# Shaping a minibinder against a barstar domain protein

The target was a protein containing a barstar (barnase inhibitor) domain. Its binding site consisted mostly of glycine-rich loops bearing aromatic and charged side chains, with neighbouring helical residues completing the surface.

Target sequence: MDMREMFTIDGRRFSNMAGFYDEVEQVFICGLDWKIGRNLNAFNDILRGGFGRHEYGQPIHIQWLAYEKSVRNLGKETMDTIVEIILDTDHSGHDCTLERL

The starting design was a helical minibinder of 87 residues: GSEEEMREKAREVARRLRNIFNLKPEDIDEEILERIRELFRRQLEEKGIEGMMPLFGIPESYSKEEAEEAIEEMAEEVLEQLKEAAQ

This is the structural model for those sequences.
Amino acid sequence: MDMREMFTIDGRRFSNMAGFYDEVEQVFICGLDWKIGRNLNAFNDILRGGFGRHEYGQPIHIQWLAYEKSVRNLGKETMDTIVEIILDTDHSGHDCTLERL
Amino acid sequence: GSEEEMREKAREVARRLRNIFNLKPEDIDEEILERIRELFRRQLEEKGIEGMMPLFGIPESYSKEEAEEAIEEMAEEVLEQLKEAAQ
Repeated sequence: MDMREMFTIDGRRFSNMAGFYDEVEQVFICGLDWKIGRNLNAFNDILRGGFGRHEYGQPIHIQWLAYEKSVRNLGKETMDTIVEIILDTDHSGHDCTLERL
Repeated sequence: GSEEEMREKAREVARRLRNIFNLKPEDIDEEILERIRELFRRQLEEKGIEGMMPLFGIPESYSKEEAEEAIEEMAEEVLEQLKEAAQ
């Protein structure tokens, strides 16, 4: 019986990639007082776990609030890339589900 | 062998740590290394041996005592990899 810990990415809190990385830092790394790398490879490594709020390889569920705002603000191509990373299409070994709200 | 596998894993962990926290060679000094030690200490306290084992690639077949020793060895090896990157 696998219970997924839920993490919320709140699209209302940012309007560009810099803000996205700030949100990722708050959501996944909170409590470590460390700034994350501002690139999608860092995001991919964070999702795998072990350095923040979830364990390495831990199955998690991501709720993305105001998803369509993020598509408008970040652009469809960038947003599709982020979603591909979350859903692990490159088989990086993290196990994330995504709910778009 | 298994020693070689552990060193390879430590290199991977060090690379991910540098990437996640944007650590360039010139950023790595004694203060940063101590912060990384504290990171591992906090993770061990919060997630236990069982939570730390996957991060370092430690097989589930290890006893709790074996895993604890391996975690300590891997943490030190990761720190050594970071020191070497600063050279």

All structures and binding effects described here were predicted by computer, not measured at the bench. Each round mutated the parent, meaning the best design so far, and was judged against it. Residues belong to the binder unless marked as the target's.

## Helix 1 and the edges of the site

Round 1 combined Asn19 to His with Leu55 to Tyr. Asn19, in helix 1, hydrogen-bonded to target Asp45 and the backbone of target Asn41, while Leu55, in helix 3, rested on target Gly50, Phe51 and Tyr56. The change was predicted to hurt binding severely. No reliable bound arrangement emerged, so although the bulkier rings may have crowded the interface, neither could be blamed individually.

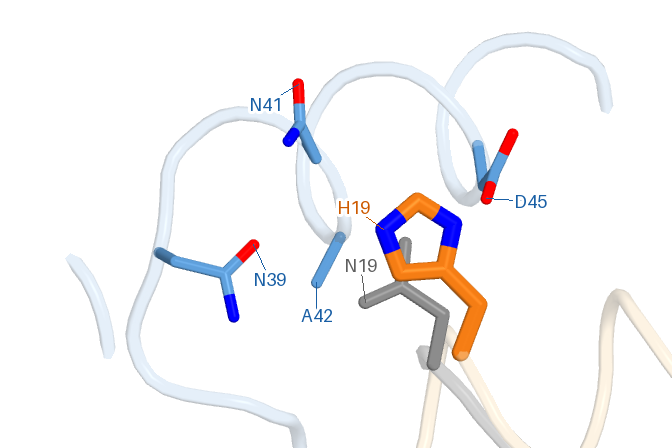
Asn19 to His, with the old side chain gray, the new one orange, and target Asn39, Asn41, Ala42 and Asp45 blue. Each close-up shows one of several predicted models, with close polar atoms joined by dashes; some don't hold up in repeat predictions, and the text doesn't count them.

Round 2 changed Ile20 to Leu in helix 1. Ile20 nestled against target Asp45, Ile46 and Phe51, and its backbone hydrogen-bonded to that of target Gly37. The variant's modelled binding underperformed the parent's. Leucine kept all these contacts, so they did not explain the loss. Shape may have mattered, since isoleucine branches at the beta carbon and leucine one carbon farther out.

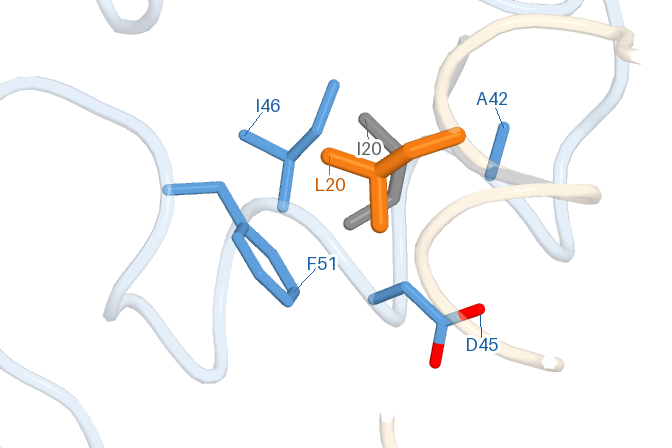
Ile20 to Leu beside target Asp45, Ile46 and Phe51.

Round 3 changed Lys9 to Asp, at a helix 1 position that only grazed target Tyr56. The binder's predicted hold was essentially unchanged. Asp9 made no lasting contact, Glu12 gained a salt bridge to target Arg48, and Gln43 traded a hydrogen bond for contact with target Phe51. Position 9 seemed peripheral enough to tolerate charge reversal.

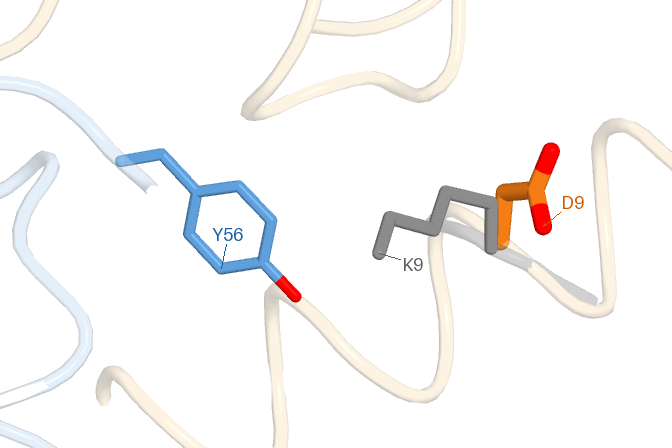
Lys9 to Asp near target Tyr56.

Round 4 paired Asn22 to Asp with Leu55 to Lys. Asn22, in a loop, touched target Gly37, and Leu55 covered target Gly50, Phe51 and Tyr56. Here the mutations lowered computed binding. Asp22 kept its contact, but Lys55 only hydrogen-bonded to the backbone of target Gly50, and helix 2 rearranged its polar contacts. Lost aromatic packing was a plausible cause, though Asp22 may have contributed.

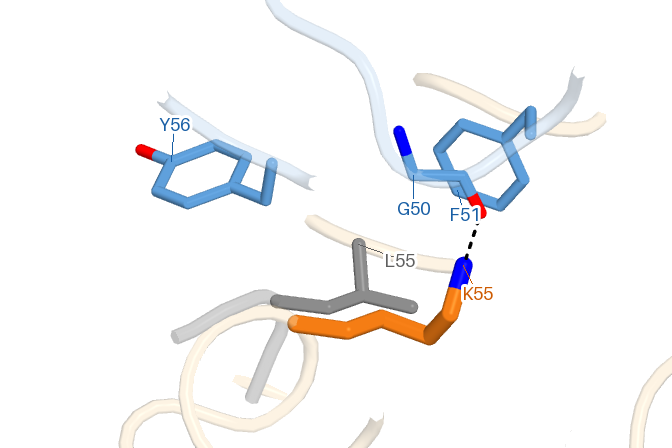
Leu55 to Lys with target Gly50, Phe51 and Tyr56.

## Around target Trp34 and Phe51

Round 5 introduced Ile20 to Trp and Arg35 to Phe. Ile20 sat against target Asp45, Ile46 and Phe51, while Arg35, in helix 2, lay on target Trp34 and hydrogen-bonded to the backbone of target Asp33. The change badly hurt predicted binding. The binder could not be placed with confidence. Tryptophan may have been too large, and phenylalanine could not supply arginine's hydrogen bond.

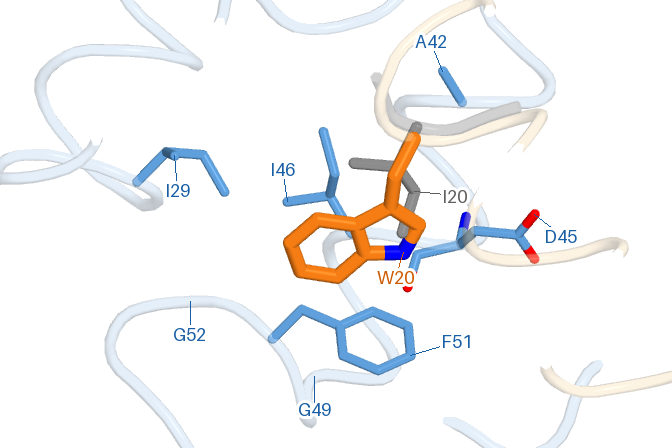
Ile20 to Trp among target Ile29, Asp45, Ile46 and Phe51.

Round 6 changed Arg42 to Asn in helix 2, where arginine hydrogen-bonded to the backbone of target Gly31. The variant's computed binding paralleled the parent's. The shorter asparagine found no consistent partner, suggesting that this bond added little, as is common where water competes.

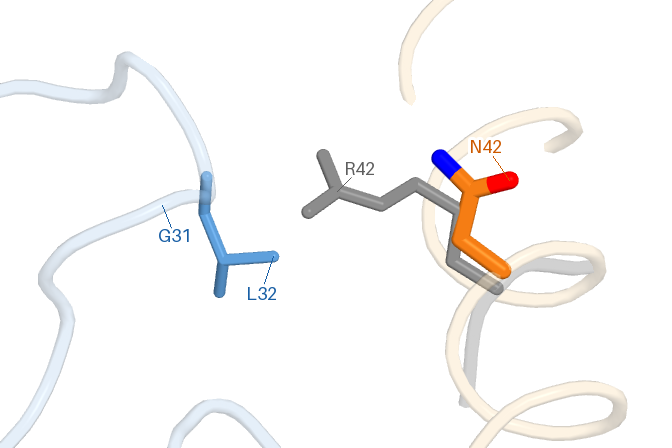
Arg42 to Asn near target Gly31 and Leu32.

Round 7 changed Ile20 to Val, again facing target Asp45, Ile46 and Phe51. The binder's modelled hold stayed about the same. Valine preserved that packing and the backbone bond to target Gly37. Because valine shares isoleucine's beta branch and leucine does not, branching appeared more important than matching volume.

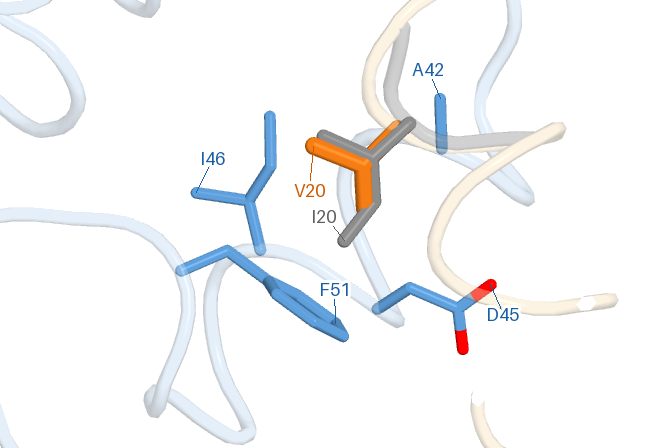
Ile20 to Val beside target Asp45, Ile46 and Phe51.

Round 8 combined Gln43 to Leu with Leu55 to Glu. Gln43, in helix 2, hydrogen-bonded to the backbone of target Gly52, and Leu55 lay over target Gly50, Phe51 and Tyr56. Here the pair lowered predicted binding. Leu43 reached target Phe51 and Glu55 kept leucine's neighbours, but Arg35 lost its hydrogen bond and Lys47 its packing. As in round 4, placing a charge against aromatic rings may have been costly.

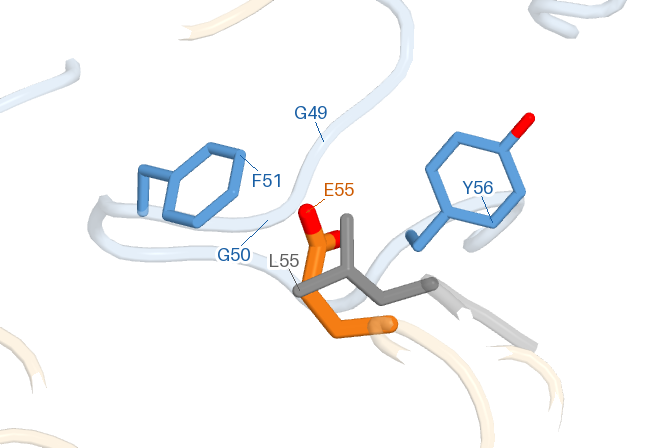
Leu55 to Glu with target Gly50, Phe51 and Tyr56.

Round 9 changed Leu17 to Gly, where helix 1 leaned on target Phe51. The change was computed to hurt binding. No dependable placement resulted, but glycine probably left a hydrophobic gap and loosened the helix. The starting design remained the parent.

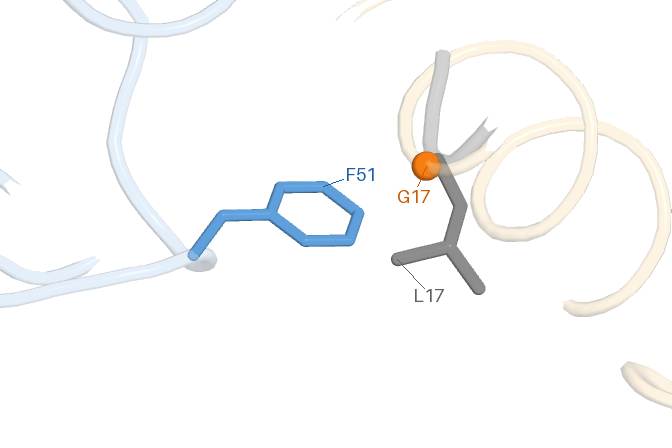
Leu17 to Gly next to target Phe51.

Round 10 paired Ile20 to Leu with Phe40 to Leu. Ile20 met target Asp45, Ile46 and Phe51, while Phe40, in helix 2, just brushed target Phe51. The variant's predicted binding fell short of the parent's. Leu20 no longer touched target Asp45 and Leu40 had no persistent contact, although Gln43 reached target Phe51. Given round 2, Leu20 alone could have accounted for the decline.

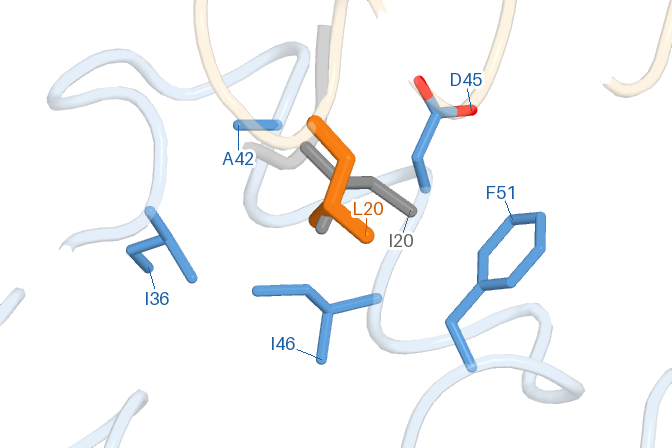
Ile20 to Leu among target Ile36, Asp45, Ile46 and Phe51.

Round 11 introduced Lys9 to Arg and Ile36 to Val. Lys9 skimmed target Tyr56, and Ile36, in helix 2, pressed on target Trp34. The binder's predicted hold was stronger, and this variant became the parent. Both new residues kept the old contacts, leaving the gain unexplained and attributable only to the pair.

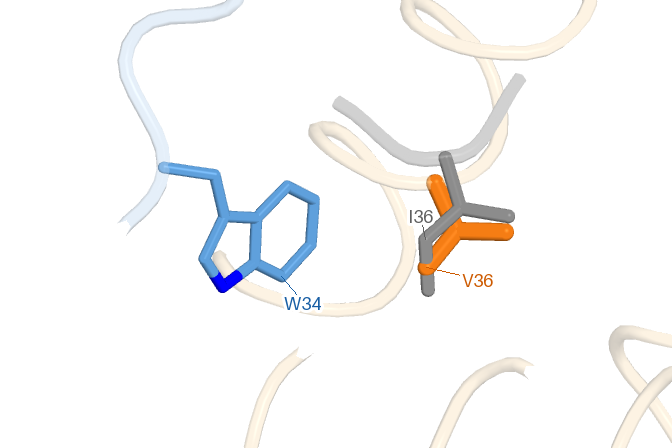
Ile36 to Val against target Trp34.

## Helix 3 and the target's charged and aromatic residues

Round 12 combined Gln43 to Leu with Gly51 to Ala. In this parent, Gln43 lightly touched target Gly50, Phe51 and Gly52, while Gly51, in helix 3, grazed target Glu55. Here the mutations raised computed binding, and both were carried forward. Ala51 settled against target Glu55 and Leu43 stayed marginal, while Val13 lost its packing and Lys47 a hydrogen bond. Alanine may have filled a small gap and steadied the helix, but its effect was not isolated.

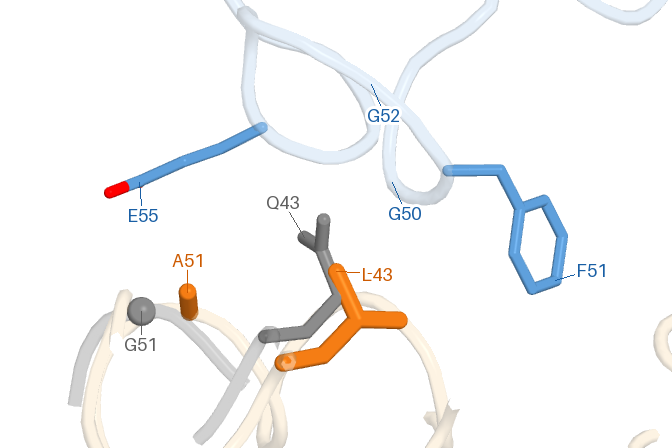
Gln43 to Leu and Gly51 to Ala with target Gly50, Phe51, Gly52 and Glu55.

Round 13 changed Arg16 to Glu and Phe21 to Tyr, both in helix 1. Arg16 hydrogen-bonded to the backbones of target Asp45 and Gly49 and lay along target Phe51, Tyr56 and the similarly charged Arg48. Phe21 bridged target Trp34 and Phe51. The change hurt modelled binding. Glu16 formed a salt bridge with target Arg48, but Glu12 lost its own, and Glu16 sat near the negative target Asp45 without arginine's backbone bonds. Tyr21 exchanged target Phe51 for target Ile29. Either mutation's losses could have outweighed the new charge pairing.

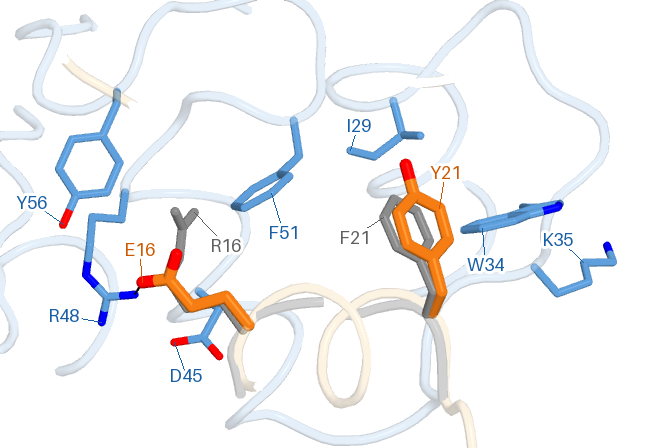
Arg16 to Glu and Phe21 to Tyr with target Ile29, Trp34, Asp45, Arg48 and Phe51.

Round 14 changed Pro54 to Lys in helix 3, where proline made glancing contact with target Tyr56. The variant's predicted binding outperformed the parent's, so Lys54 was kept. It formed a salt bridge with target Glu55, a likely source of the gain, and removing proline may also have favored the helix.

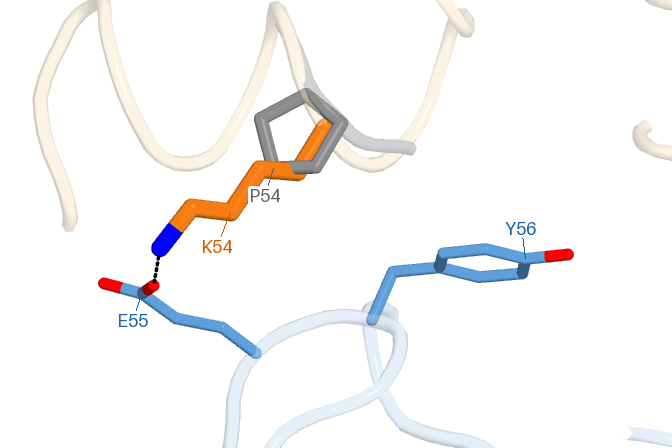
Pro54 to Lys near target Glu55 and Tyr56.

Round 15 changed Ile32 to Leu, at a helix 2 position that scarcely reached target Trp34. The binder's computed hold was stronger, and the variant became the parent. Leu32 now rested against the tryptophan, probably because its more distant branch brought hydrophobic surface closer to the ring. The same substitution had been costly at position 20, illustrating how much local geometry can matter.

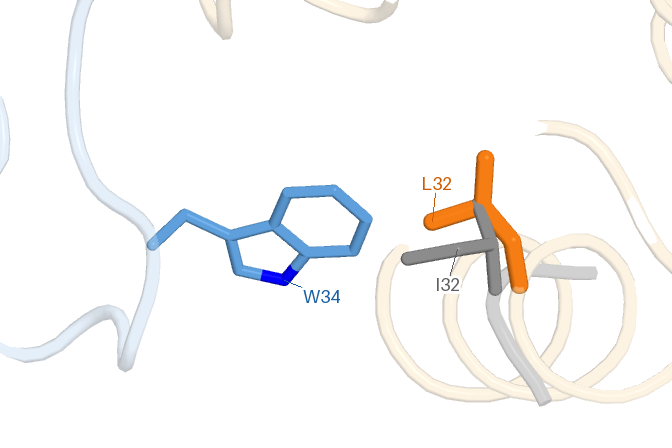
Ile32 to Leu against target Trp34.

Round 16 changed Ala51 to Met, where alanine touched target Glu55. Here the mutation lowered predicted binding. Methionine kept that contact and added target Gly50, while Lys54 also leaned on target Glu55. Extra contact did not mean better fit, perhaps because the long side chain was crowded or costly to immobilize.

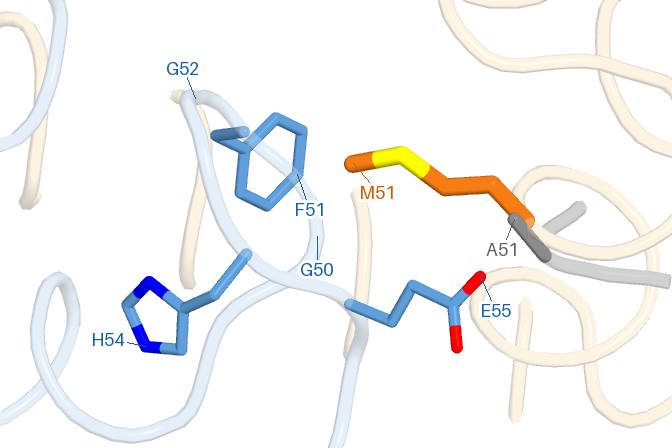
Ala51 to Met near target Gly50, His54 and Glu55.

## The C-terminal turns of helix 1

Round 17 paired Arg15 to His with Ile20 to Leu. Arg15 formed a salt bridge with target Asp45 near target Arg48, and Ile20 contacted target Asp45, Ile46 and Phe51. The change sharply hurt modelled binding. His15 disengaged, Leu20 lost target Asp45, and Phe21, Asn22 and Leu23 shed contacts. Losing the salt bridge probably compounded leucine's poor fit, even though Arg16 took over the pairing.

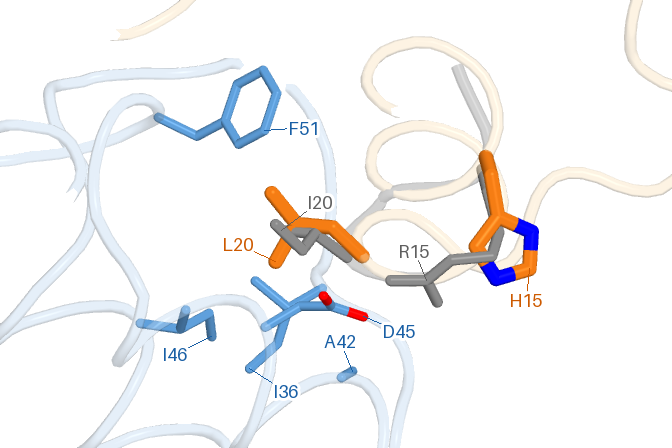
Arg15 to His and Ile20 to Leu with target Asp45, Ile46 and Phe51.

Round 18 changed Phe21 to Glu, replacing the ring between target Trp34 and Phe51. The variant's predicted binding fell far below the parent's. Glu21 retained only target Trp34, and Asn19 and Leu23 lost contacts despite gains nearby. A carboxylate, which prefers water, seemed ill suited to this aromatic patch.

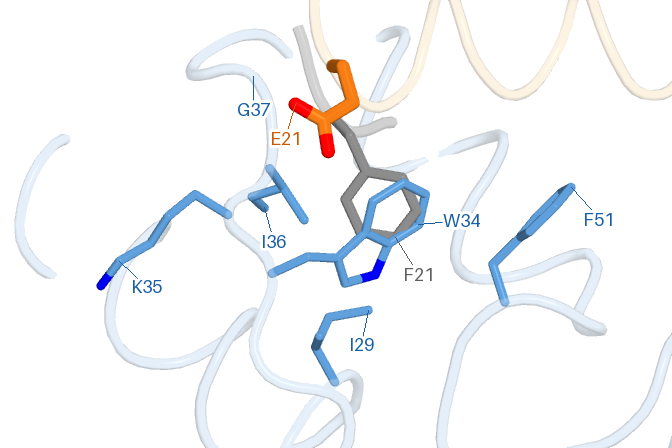
Phe21 to Glu with target Trp34 and Phe51.

Round 19 combined Val13 to Ile with Phe21 to Arg. Val13, in helix 1, only brushed target Phe51, while Phe21 spanned target Trp34 and Phe51. The binder's computed hold was much weaker. Ile13 gained packing on target Phe51, but Arg21 lost it, keeping target Trp34 and hydrogen-bonding to the backbone of target Lys35. Asn19 again lost target Asn41. Together with round 18, this suggested that neither charge could replace the ring.

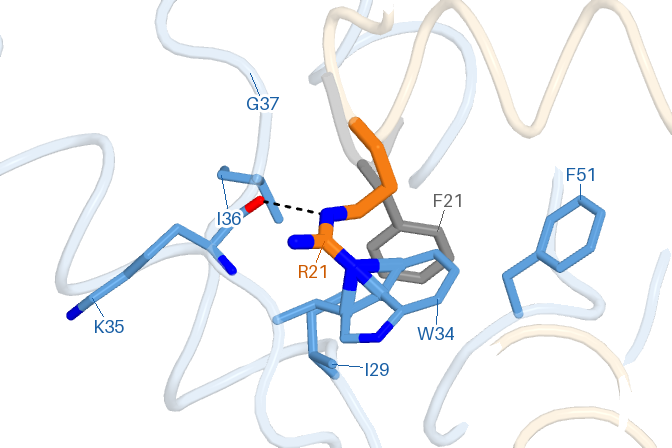
Phe21 to Arg with target Trp34, Lys35 and Phe51.

## The whole interface

The best design came from round 15 and carried Lys9 to Arg, Ile32 to Leu, Ile36 to Val, Gln43 to Leu, Gly51 to Ala and Pro54 to Lys. Its predicted binding was far better than the starting design's, and its interface was modelled with confidence.

Final sequence: GSEEEMRERAREVARRLRNIFNLKPEDIDEELLERVRELFRRLLEEKGIEAMMKLFGIPESYSKEEAEEAIEEMAEEVLEQLKEAAQ

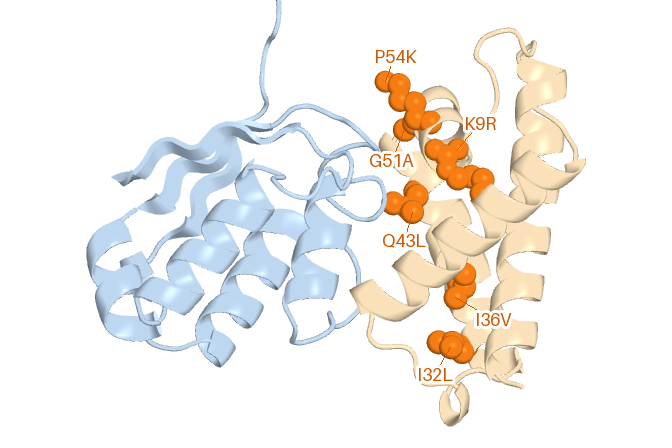
The final complex, with the target pale blue, the binder pale orange and side chains that differ from the start as orange spheres.

The predictions favored hydrophobic cover for target Trp34 and Phe51: Phe21 bridging them, Leu17, Leu55 and a beta-branched Ile or Val at position 20 against target Phe51, and Leu32 and Val36 against target Trp34. Around this core they favored complementary polar groups, with Arg15 and Asn19 at target Asp45, Arg16 reaching the target's backbone, Glu12 at target Arg48, and Lys54 beside a small Ala51 at target Glu55.

They disfavored glycine at binder position 17, leucine at 20, charge at 21 and methionine at 51. On the less certain evidence of paired mutations, they also argued against tryptophan at 20 and a charged or bulky aromatic side chain at 55.